This target is a DUF309 domain-containing protein from an unclassified member of the Nitrospirota, and the name marks a domain family of unknown function. The binder is a nanobody, a single antibody domain that reaches its target mainly through three variable loops. Every structure and every ranking below was computed, not measured, so whether any of these designs binds is unknown.

Target sequence: MPEEWWDSEWYLYGIDLYNYGYWWECHEVFEGLWHAVGPDSPQGQFLQALIQVAAANLKRLVNASEPASTLSQAALERLQKFSGIYMGVDVAAFTEGVRASFEGSREKPAFIQLVWPETSADL

Starting nanobody: QVQLQESGGGLVQAGGSLRLSCKASGIILSNVFTTWYRQAPGKERELVALIGPKGTTLTVDSVKGRFTISRDNVQNTVYLEMNNLKPEDTAVYYCNAIIIREKAQYWGQGTQVTVSS

Here is the predicted structure of the unmutated complex.
Amino acid sequence: MPEEWWDSEWYLYGIDLYNYGYWWECHEVFEGLWHAVGPDSPQGQFLQALIQVAAANLKRLVNASEPASTLSQAALERLQKFSGIYMGVDVAAFTEGVRASFEGSREKPAFIQLVWPETSADL
Amino acid sequence: QVQLQESGGGLVQAGGSLRLSCKASGIILSNVFTTWYRQAPGKERELVALIGPKGTTLTVDSVKGRFTISRDNVQNTVYLEMNNLKPEDTAVYYCNAIIIREKAQYWGQGTQVTVSS
């Protein structure tokens, strides 16, 4: 696993799967990555939160409201351990999106907007 | 139209080897992620290995060191080399590709792998 998340085809594929609604596939890909980076590592703990959100979306899709709520709450608790931009994710914005999605009205799944590193090489 | 066709499954004794193939038409496998999944009787389909456009590979822990995923860009084919097979590897193996921007997902019909003890 590259240290730079923006070079990880695996991570970026999982994010695309998530954002396009392929949550079962996202769950499988991120679970594989979670094992590879180490479940107890900070990256593994963060990935577990993303896995839980994808799983919550799946449970909601099949009308399993209580499992969806349980998973989303577990994800929210795990996200509290992170701040700022982590692995390209604005944690506060994503946390707010997840909360709005599962605790508010039945709106769209939370979107993951990646914040890419700025490079001066473009100049 | 996109087609994925798996082949290479069969019956093999524990400790044996098989090589699965996923030949594609209508899609260029070097432009997408290609994933092998498997489904054992009574179980949910699970990821086994994947290979990305840049050649980055992943194999899950249960098959790490025993299975190798690879791609032949000329033949437009992805392989799963399976060594030291165990009875728990018995499953139908499926090839999968997703063209995310087109919201299109493709699966092969699957190939049966049976590992006898």

Residues are numbered sequentially along each chain as shown, not by an antibody scheme.

The site lies mostly on helices. It is rich in aromatic residues (Trp10, Tyr13, Tyr20, Trp24, and Tyr22 in a loop) and in acids (Glu9, Asp16, Glu25, Glu28), with Leu17, Val29, Gly32, Leu33 and His35 among them. In the starting model, the binder's first loop placed Phe33 against the target's Glu9 and Tyr13. Its second loop covered Glu9, Trp10 and Gly32, and its third ran from Tyr13 to Glu25. Framework residues Tyr37, Arg45, Leu47 and Trp107 met Trp24, Glu28 and Val29.

### Design 1: positions 56 and 98

Two swaps were made together: threonine 56 to serine in the second loop, and isoleucine 98 to asparagine in the third. The predicted effect was positive, and this design became the current lead. Thr56 had hydrogen-bonded to the target's Glu9 through both backbone and side chain. Ser56 kept a side-chain hydrogen bond there, added one to Trp10 and rested against that ring. Ile98 had packed on Tyr22 and Glu25, whereas Asn98 only grazed Tyr13 and Tyr22. Serine's small, polar side chain probably suits the spot beside Glu9, but the pair was not separated, and the contacts do not show why losing Ile98's packing was tolerated.

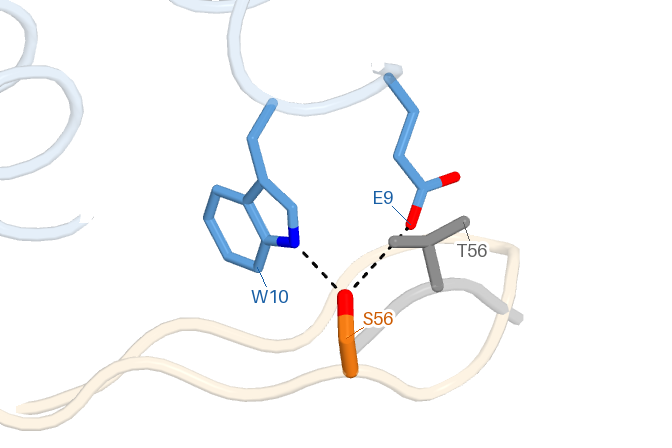
Threonine 56 to serine, with the old side chain in gray, the new one in orange and the target's Glu9 and Trp10 in blue. Only one of the repeated predictions is pictured each time, with dashes for its possible hydrogen bonds; the text follows the consensus of the predictions, so the two can differ.

### Design 2: positions 98 and 105

Here the third loop took asparagine 98 to aspartate and glutamine 105 to asparagine. By the score the result was far inferior to the current lead, which stayed in place. Asn98 had made only light contact with the target's Tyr13 and Tyr22, while Gln105 had hydrogen-bonded to Tyr22. The variant's placement was too uncertain for new contacts to be read. One plausible factor is charge: aspartate brings another negative group to a surface already crowded with acids.

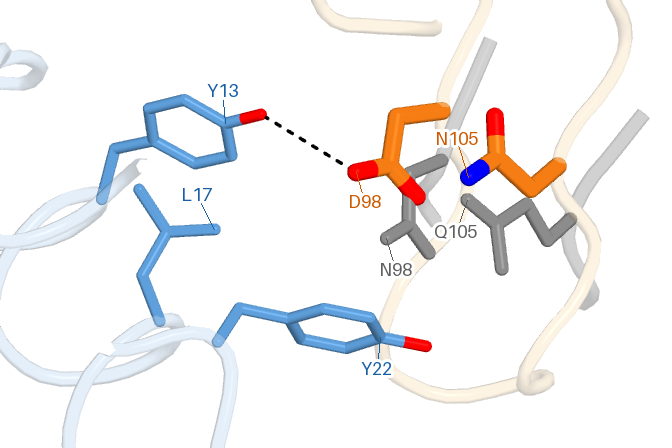
Asparagine 98 to aspartate and glutamine 105 to asparagine, near the target's Tyr13, Leu17 and Tyr22.

### Design 3: positions 33 and 52

Phenylalanine 33 to lysine, in the first loop, was joined by glycine 52 to asparagine, in the second. The predicted effect was strongly negative, and the current lead was kept. Phe33 had packed against the target's Glu9, Trp10 and Tyr13; Gly52, with no side chain, had sat lightly beside Glu9 and Trp10. No reliable placement emerged for the new pair. Lysine could in principle be drawn to Glu9, but it gives up the flat aromatic face that had met Trp10 and Tyr13, which may have cost more.

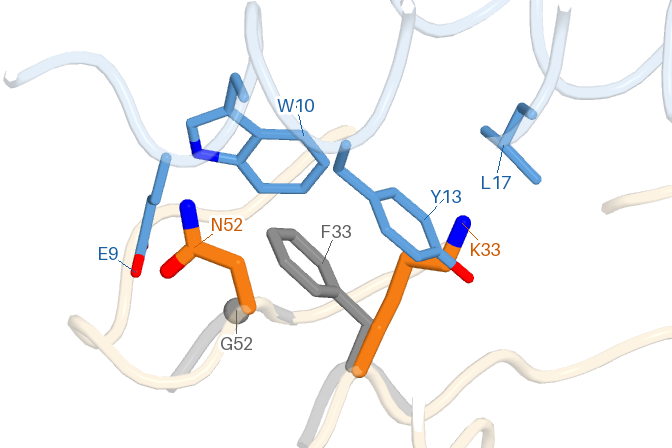
Phenylalanine 33 to lysine and glycine 52 to asparagine, laid onto the earlier design's pose beside the target's Glu9, Trp10, Tyr13 and Leu17.

### Design 4: positions 50 and 58

Both swaps fell in the second loop: leucine 50 to alanine and leucine 58 to phenylalanine. The design was far inferior by the score, so the current lead did not change. The two leucines had both packed on the target's Trp10, with Leu58 also touching Val29. The model gave no dependable view of what replaced them. A likely contributor is the altered fit around Trp10, since one side chain shrank while its neighbor grew.

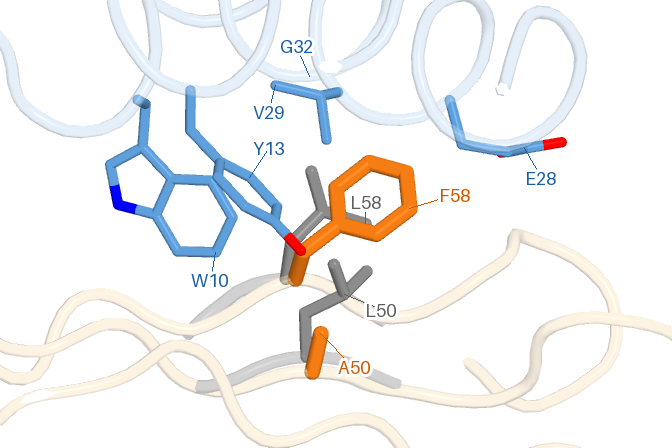
Leucine 58 to phenylalanine and leucine 50 to alanine, laid onto the earlier design's pose near the target's Trp10, Tyr13, Glu28, Val29 and Gly32.

### Design 5: positions 56 and 101

Serine 56 to tryptophan, in the second loop, was paired with arginine 101 to tryptophan, in the third. A strongly negative predicted effect followed, and the current lead stood. Ser56 had hydrogen-bonded to the target's Glu9 and Trp10, and Arg101 had formed a salt bridge with Asp16. The new contacts could not be resolved with confidence. Losing the positive charge opposite Asp16 probably hurt, though the bulky swap at 56 came with it and the two cannot be told apart.

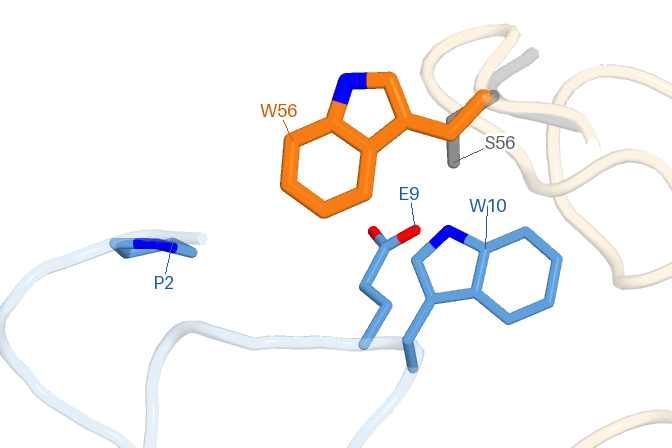
Serine 56 to tryptophan, near the target's Pro2, Glu9 and Trp10.

### Design 6: positions 98 and 100

Two third-loop swaps came next, asparagine 98 to histidine and isoleucine 100 to valine. The design was inferior by the score, though not drastically so, and was not carried forward. His98 packed on the target's Tyr22, which Asn98 had only grazed. Val100 touched the same five residues as Ile100 had: Tyr13, Asp16, Leu17, Tyr20 and Tyr22. Elsewhere, Ser56 gained a backbone hydrogen bond to Glu9, while Tyr37 and Leu47 lost their contacts with Glu25. Valine is smaller than isoleucine and may have filled its pocket less well, but the contacts alone do not settle the matter.

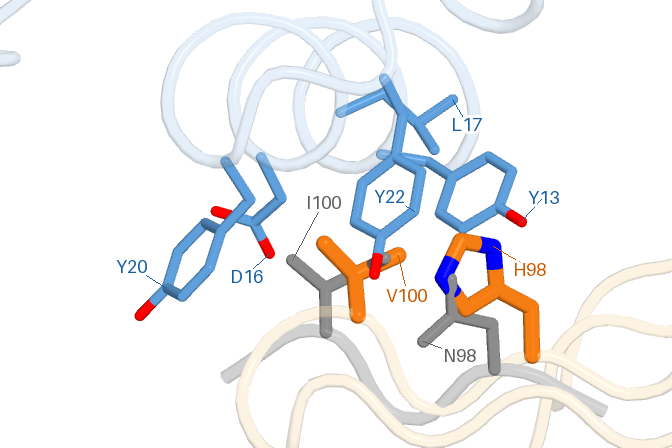
Isoleucine 100 to valine and asparagine 98 to histidine, near the target's Tyr13, Asp16, Leu17, Tyr20 and Tyr22.

### Design 7: positions 33 and 100

Phenylalanine 33 to histidine was combined with isoleucine 100 to valine. The predicted effect was negative, and large; the current lead remained. His33 still packed on the target's Trp10 and Tyr13 but no longer on Glu9, and Val100 again met the same five residues as isoleucine. As in the previous design, Tyr37 and Leu47 let go of Glu25, while Ser56 gained a backbone hydrogen bond to Glu9. These modest shifts do not account for so large a drop.

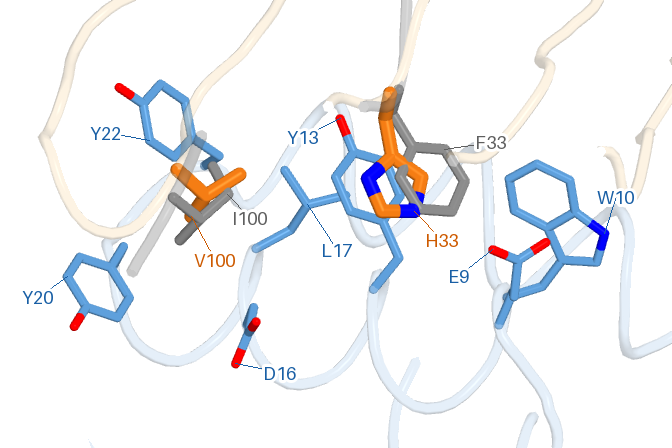
Isoleucine 100 to valine and phenylalanine 33 to histidine, near the target's Glu9, Trp10, Tyr13, Asp16, Leu17, Tyr20 and Tyr22.

### Design 8: positions 33 and 100

Phenylalanine 33 to histidine appeared again, this time with isoleucine 100 to proline. The design was superior by the score and became the current lead. His33 packed on the target's Trp10 and Tyr13, and its side chain now hydrogen-bonded to the backbone of Glu9. Pro100 kept all five of isoleucine's neighbors. Leu47 regained its backbone hydrogen bond to Glu28, and Arg45 its packing on Trp24, though the contacts with Glu25 were lost. Set beside the previous design, which differed only at position 100, this isolates a predicted preference for proline over valine when histidine is at 33. Position 100's own contacts, identical in both, do not explain it.

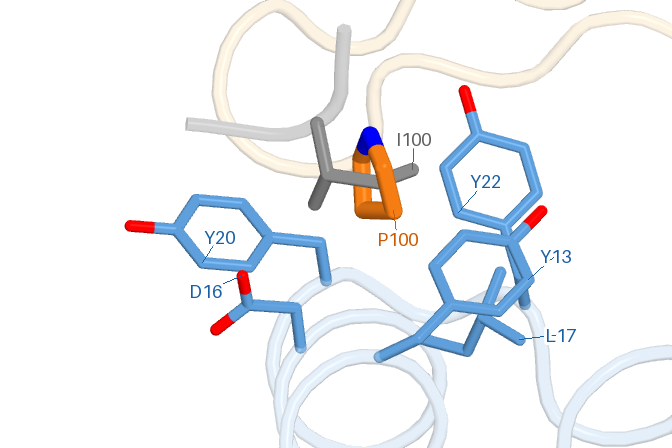
Isoleucine 100 to proline, near the target's Tyr13, Asp16, Leu17, Tyr20 and Tyr22.

### Design 9: positions 33 and 54

The swaps were histidine 33 to leucine and lysine 54 to histidine, in the first and second loops. By the score this was far inferior, and the current lead held. His33's side chain had hydrogen-bonded to the backbone of the target's Glu9, and Lys54 had packed on Glu9 while its backbone hydrogen-bonded there. Where the replacements sat could not be judged. Lysine's full positive charge suits an acidic neighbor better than histidine's weaker, partial one, which may be part of the reason.

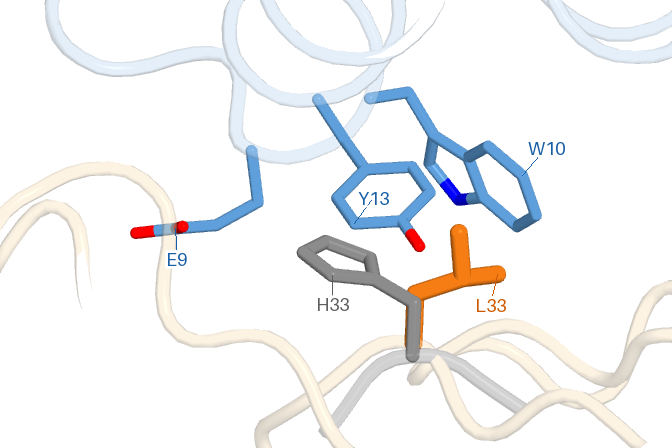
Histidine 33 to leucine, near the target's Glu9, Trp10 and Tyr13.

### Design 10: positions 55 and 98

Glycine 55 to lysine, in the second loop, accompanied asparagine 98 to methionine, in the third. The predicted effect was strongly negative, leaving the current lead untouched. Lys55 made no more of the target's Glu9 than glycine had. Met98 exchanged Asn98's packing on Tyr13 for contact with Leu17, Tyr22 and Glu25. Meanwhile His33 lost its hydrogen bond to Glu9's backbone, and Pro100 its packing on Tyr20. Methionine's larger side chain may have disturbed its surroundings, so that more contact at 98 brought no predicted gain.

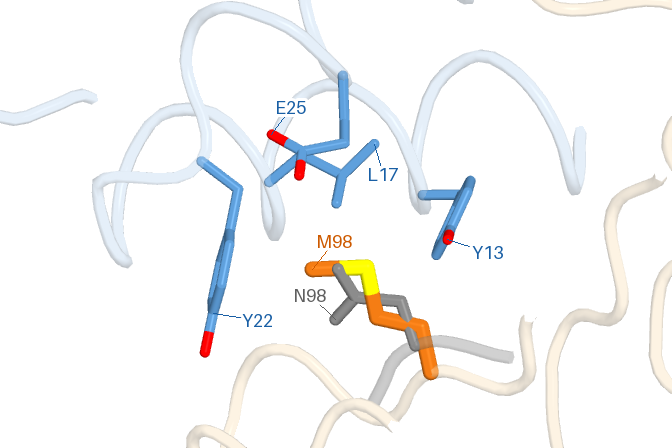
Asparagine 98 to methionine, near the target's Tyr13, Leu17, Tyr22 and Glu25.

### Design 11: positions 52 and 58

In the second loop, glycine 52 became aspartate and leucine 58 became isoleucine. The result was far inferior by the score, and the current lead was retained. Asp52 put a negative charge close to the target's Glu9, where glycine had barely made contact. Ile58 still packed on Trp10 but lost Gly32. Three hydrogen bonds to Glu9 also vanished, from His33's side chain and from the backbones of Lys54 and Ser56. Repulsion between like charges is the likeliest reading, though the swap at 58 may have contributed.

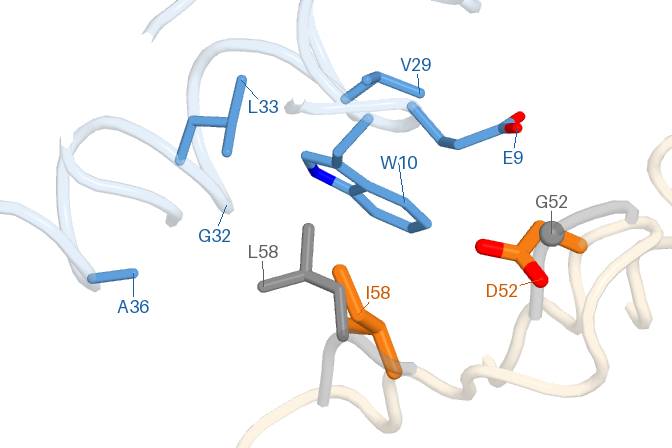
Leucine 58 to isoleucine and glycine 52 to aspartate, near the target's Glu9, Trp10, Val29, Gly32, Leu33 and Ala36.

### Design 12: positions 52 and 103

Glycine 52 to serine was tried with lysine 103 to serine, in the third loop. Its predicted effect was strongly negative, and the current lead stayed. Ser52 gained a hydrogen bond to the target's Glu9, but the same three hydrogen bonds from His33, Lys54 and Ser56 disappeared. Lys103 had packed on Tyr20 and hydrogen-bonded to Tyr22 through its backbone; Ser103 merely brushed Tyr22. Serine is probably too small to cover Tyr20 as lysine had.

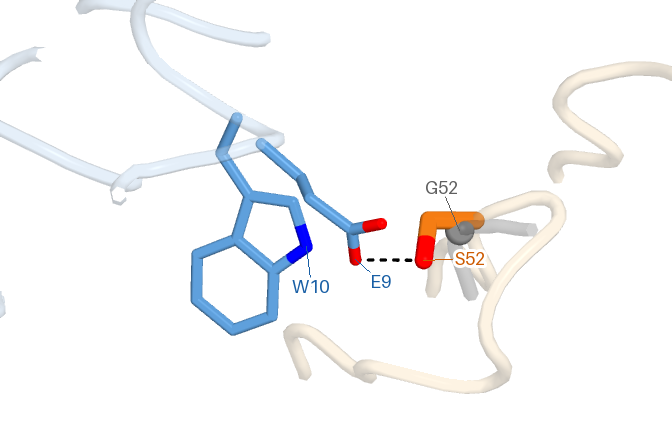
Glycine 52 to serine, near the target's Glu9 and Trp10.

### Design 13: positions 52 and 103

The same two positions changed again, glycine 52 to asparagine and lysine 103 to leucine. This too was far inferior by the score, and the current lead was unchanged. Gly52 had lain lightly against the target's Glu9 and Trp10, and Lys103 had covered Tyr20. The contacts of the new residues could not be trusted. Added bulk at 52 may crowd the second loop, but the change at 103 could equally be involved.

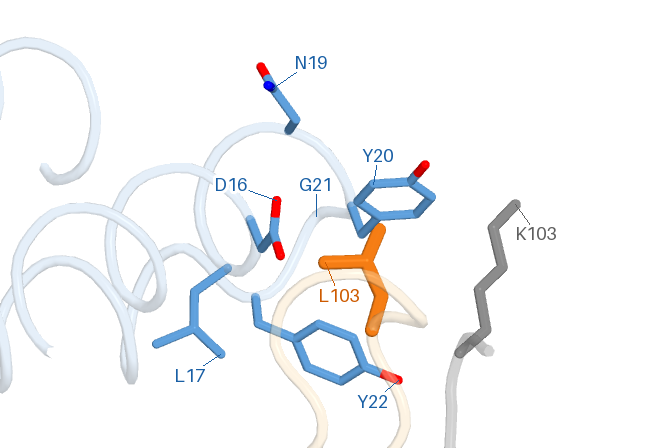
Lysine 103 to leucine, laid onto the earlier design's pose near the target's Asp16, Leu17, Asn19, Tyr20, Gly21 and Tyr22.

### Design 14: positions 33 and 58

Histidine 33 to lysine and leucine 58 to tryptophan were introduced together. The predicted effect was negative by a wide margin, so the current lead went forward unaltered. His33 had packed on the target's Trp10 and Tyr13, and Leu58 on Trp10 and Gly32. The new arrangement was not modelled with confidence. Tryptophan is much larger than leucine and may not fit the space beside Trp10 and Gly32.

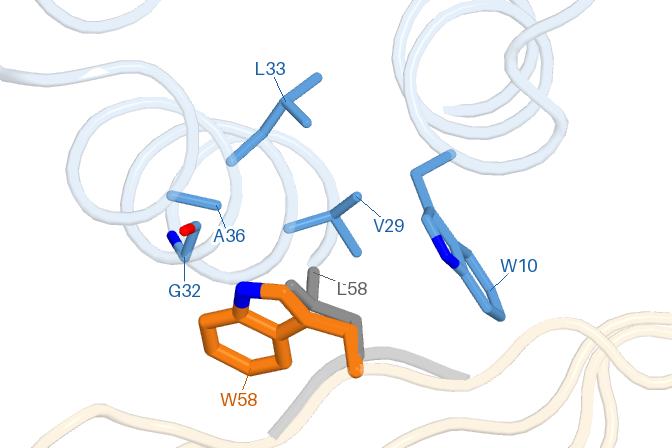
Leucine 58 to tryptophan, laid onto the earlier design's pose near the target's Trp10, Val29, Gly32, Leu33 and Ala36.

### Design 15: positions 50 and 100

Leucine 50 to lysine, in the second loop, came with proline 100 to isoleucine, in the third. The design was far inferior by the score and was set aside. Lys50 packed on the target's Trp10 and Val29 but lost Tyr13, while Ile100 lost Leu17 and Tyr20. Hydrogen bonds to Glu9 and Glu28 went as well. A charged lysine is probably a poor match for the greasy surface that leucine had covered, though the return to isoleucine may also have mattered.

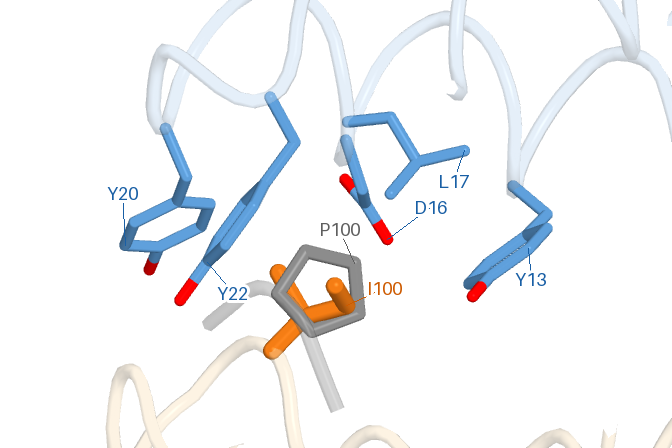
Proline 100 to isoleucine, near the target's Tyr13, Asp16, Leu17, Tyr20 and Tyr22.

### Design 16: positions 100 and 105

Two tyrosines entered the third loop, through proline 100 to tyrosine and glutamine 105 to tyrosine. A strongly negative predicted effect resulted, and the current lead persisted. Pro100 had nestled among the target's Tyr13, Asp16, Leu17, Tyr20 and Tyr22; Gln105 had packed on Tyr22 and hydrogen-bonded to Glu25. No trustworthy contacts could be assigned afterwards. With five neighbors around position 100, tyrosine's greater bulk was probably hard to accommodate.

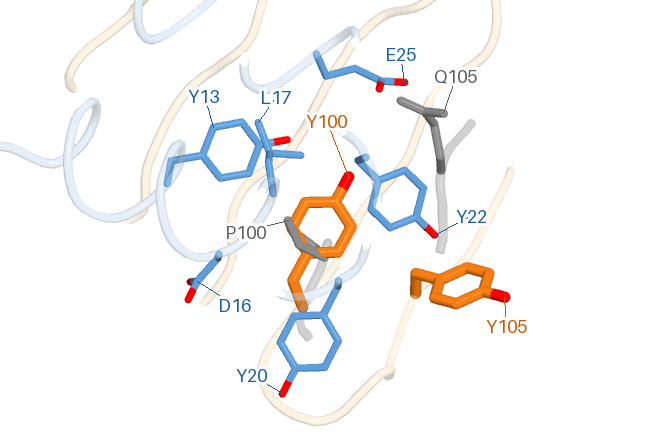
Proline 100 to tyrosine and glutamine 105 to tyrosine, near the target's Tyr13, Asp16, Leu17, Tyr20, Tyr22 and Glu25.

### Design 17: positions 58 and 98

Leucine 58 to serine was coupled with asparagine 98 to glycine. By the score the design was far inferior, and the current lead survived. Ser58 still touched the target's Trp10 but lost Gly32, and Gly98 only skimmed Tyr13, on which Asn98 had packed. Gln105 also lost its hydrogen bond to Glu25. Serine's short, polar side chain likely offers Trp10 much less greasy surface than leucine.

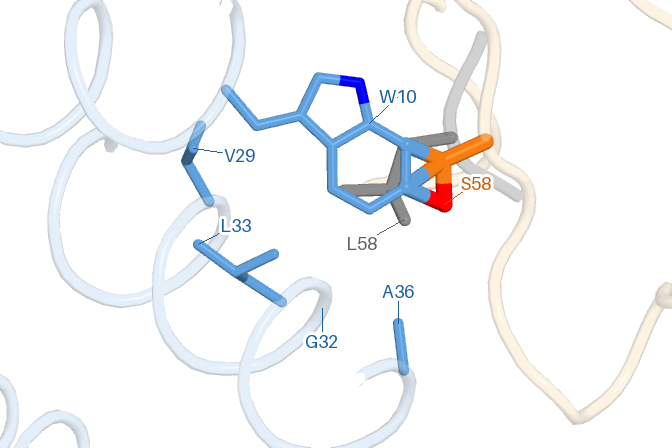
Leucine 58 to serine, near the target's Trp10, Val29, Gly32, Leu33 and Ala36.

### Design 18: positions 32 and 103

Valine 32 to tyrosine, in the first loop, was made with lysine 103 to tyrosine, in the third. The predicted effect was positive, and the design became the current lead. Neither Val32 nor Tyr32 held a steady contact with the target, so the contacts do not reveal what that swap contributed. Tyr103 kept the packing on the target's Tyr20, but backbone hydrogen bonds to Tyr22 from positions 103 and 104 were lost, as was His33's to Glu9. Aromatic contact between Tyr103 and Tyr20 may have outweighed them.

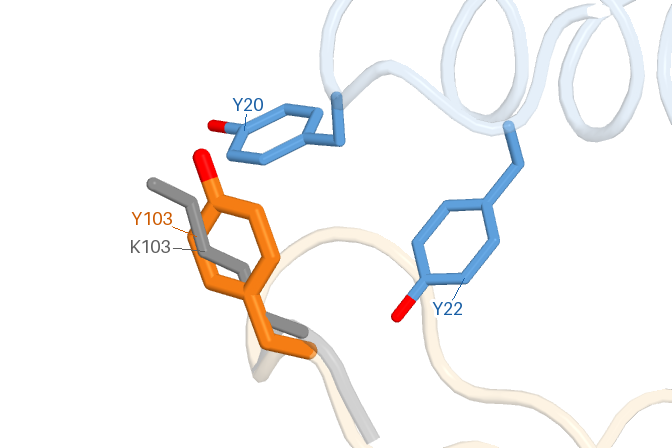
Lysine 103 to tyrosine, near the target's Tyr20 and Tyr22.

### The best design

Design 18 was the best overall, and far superior to the starting nanobody by the score. It carried six swaps: valine 32 to tyrosine, phenylalanine 33 to histidine, threonine 56 to serine, isoleucine 98 to asparagine, isoleucine 100 to proline and lysine 103 to tyrosine. Its interface was modelled with confidence.

Final nanobody: QVQLQESGGGLVQAGGSLRLSCKASGIILSNYHTTWYRQAPGKERELVALIGPKGSTLTVDSVKGRFTISRDNVQNTVYLEMNNLKPEDTAVYYCNANIPREYAQYWGQGTQVTVSS

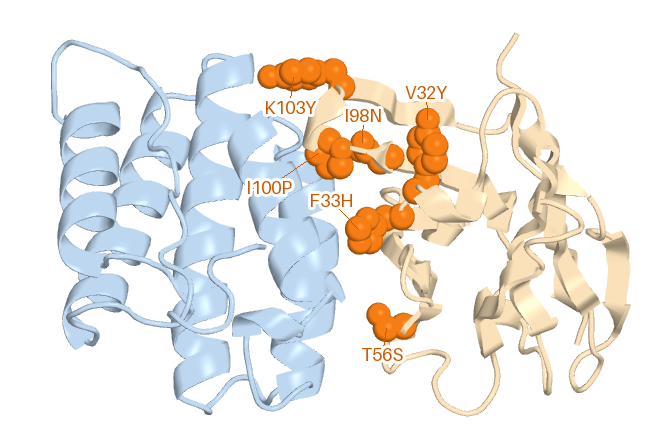
The whole final complex, with the target in pale blue, the binder in pale orange and the side chains that differ from the start as orange spheres.

### What this target wants from a binder

The predictions favor greasy, mid-sized side chains against the target's Trp10. Leucine at 50 and 58 filled that role, and every design that replaced either one fell far behind, whether the newcomer was smaller, larger, polar or charged. Each of those designs carried a second swap, so the lesson is consistent but not isolated.

Around Glu9, they favor small or positively charged partners: serine at 56, lysine at 54 and a bare glycine at 52. All four designs that filled position 52 did badly, again in company with other swaps, and aspartate there has the clearest objection, its like charge. At 33, histidine featured in the best design, but it also appeared in a poor one, so its value seems to depend on its partners. Lysine at 33 fared badly both times.

In the third loop, proline at 100 is the best-supported choice, having beaten valine in an otherwise identical design. Asparagine at 98 outlasted aspartate, histidine, methionine and glycine, though never in a test of its own. Tyrosine at 103 suits Tyr20, arginine at 101 answers Asp16, and glutamine at 105 reaches Tyr22 and Glu25.

What to avoid, on these predictions, is added negative charge near the acids, bulk where the fit is already close, and the assumption that more contacts mean a better design.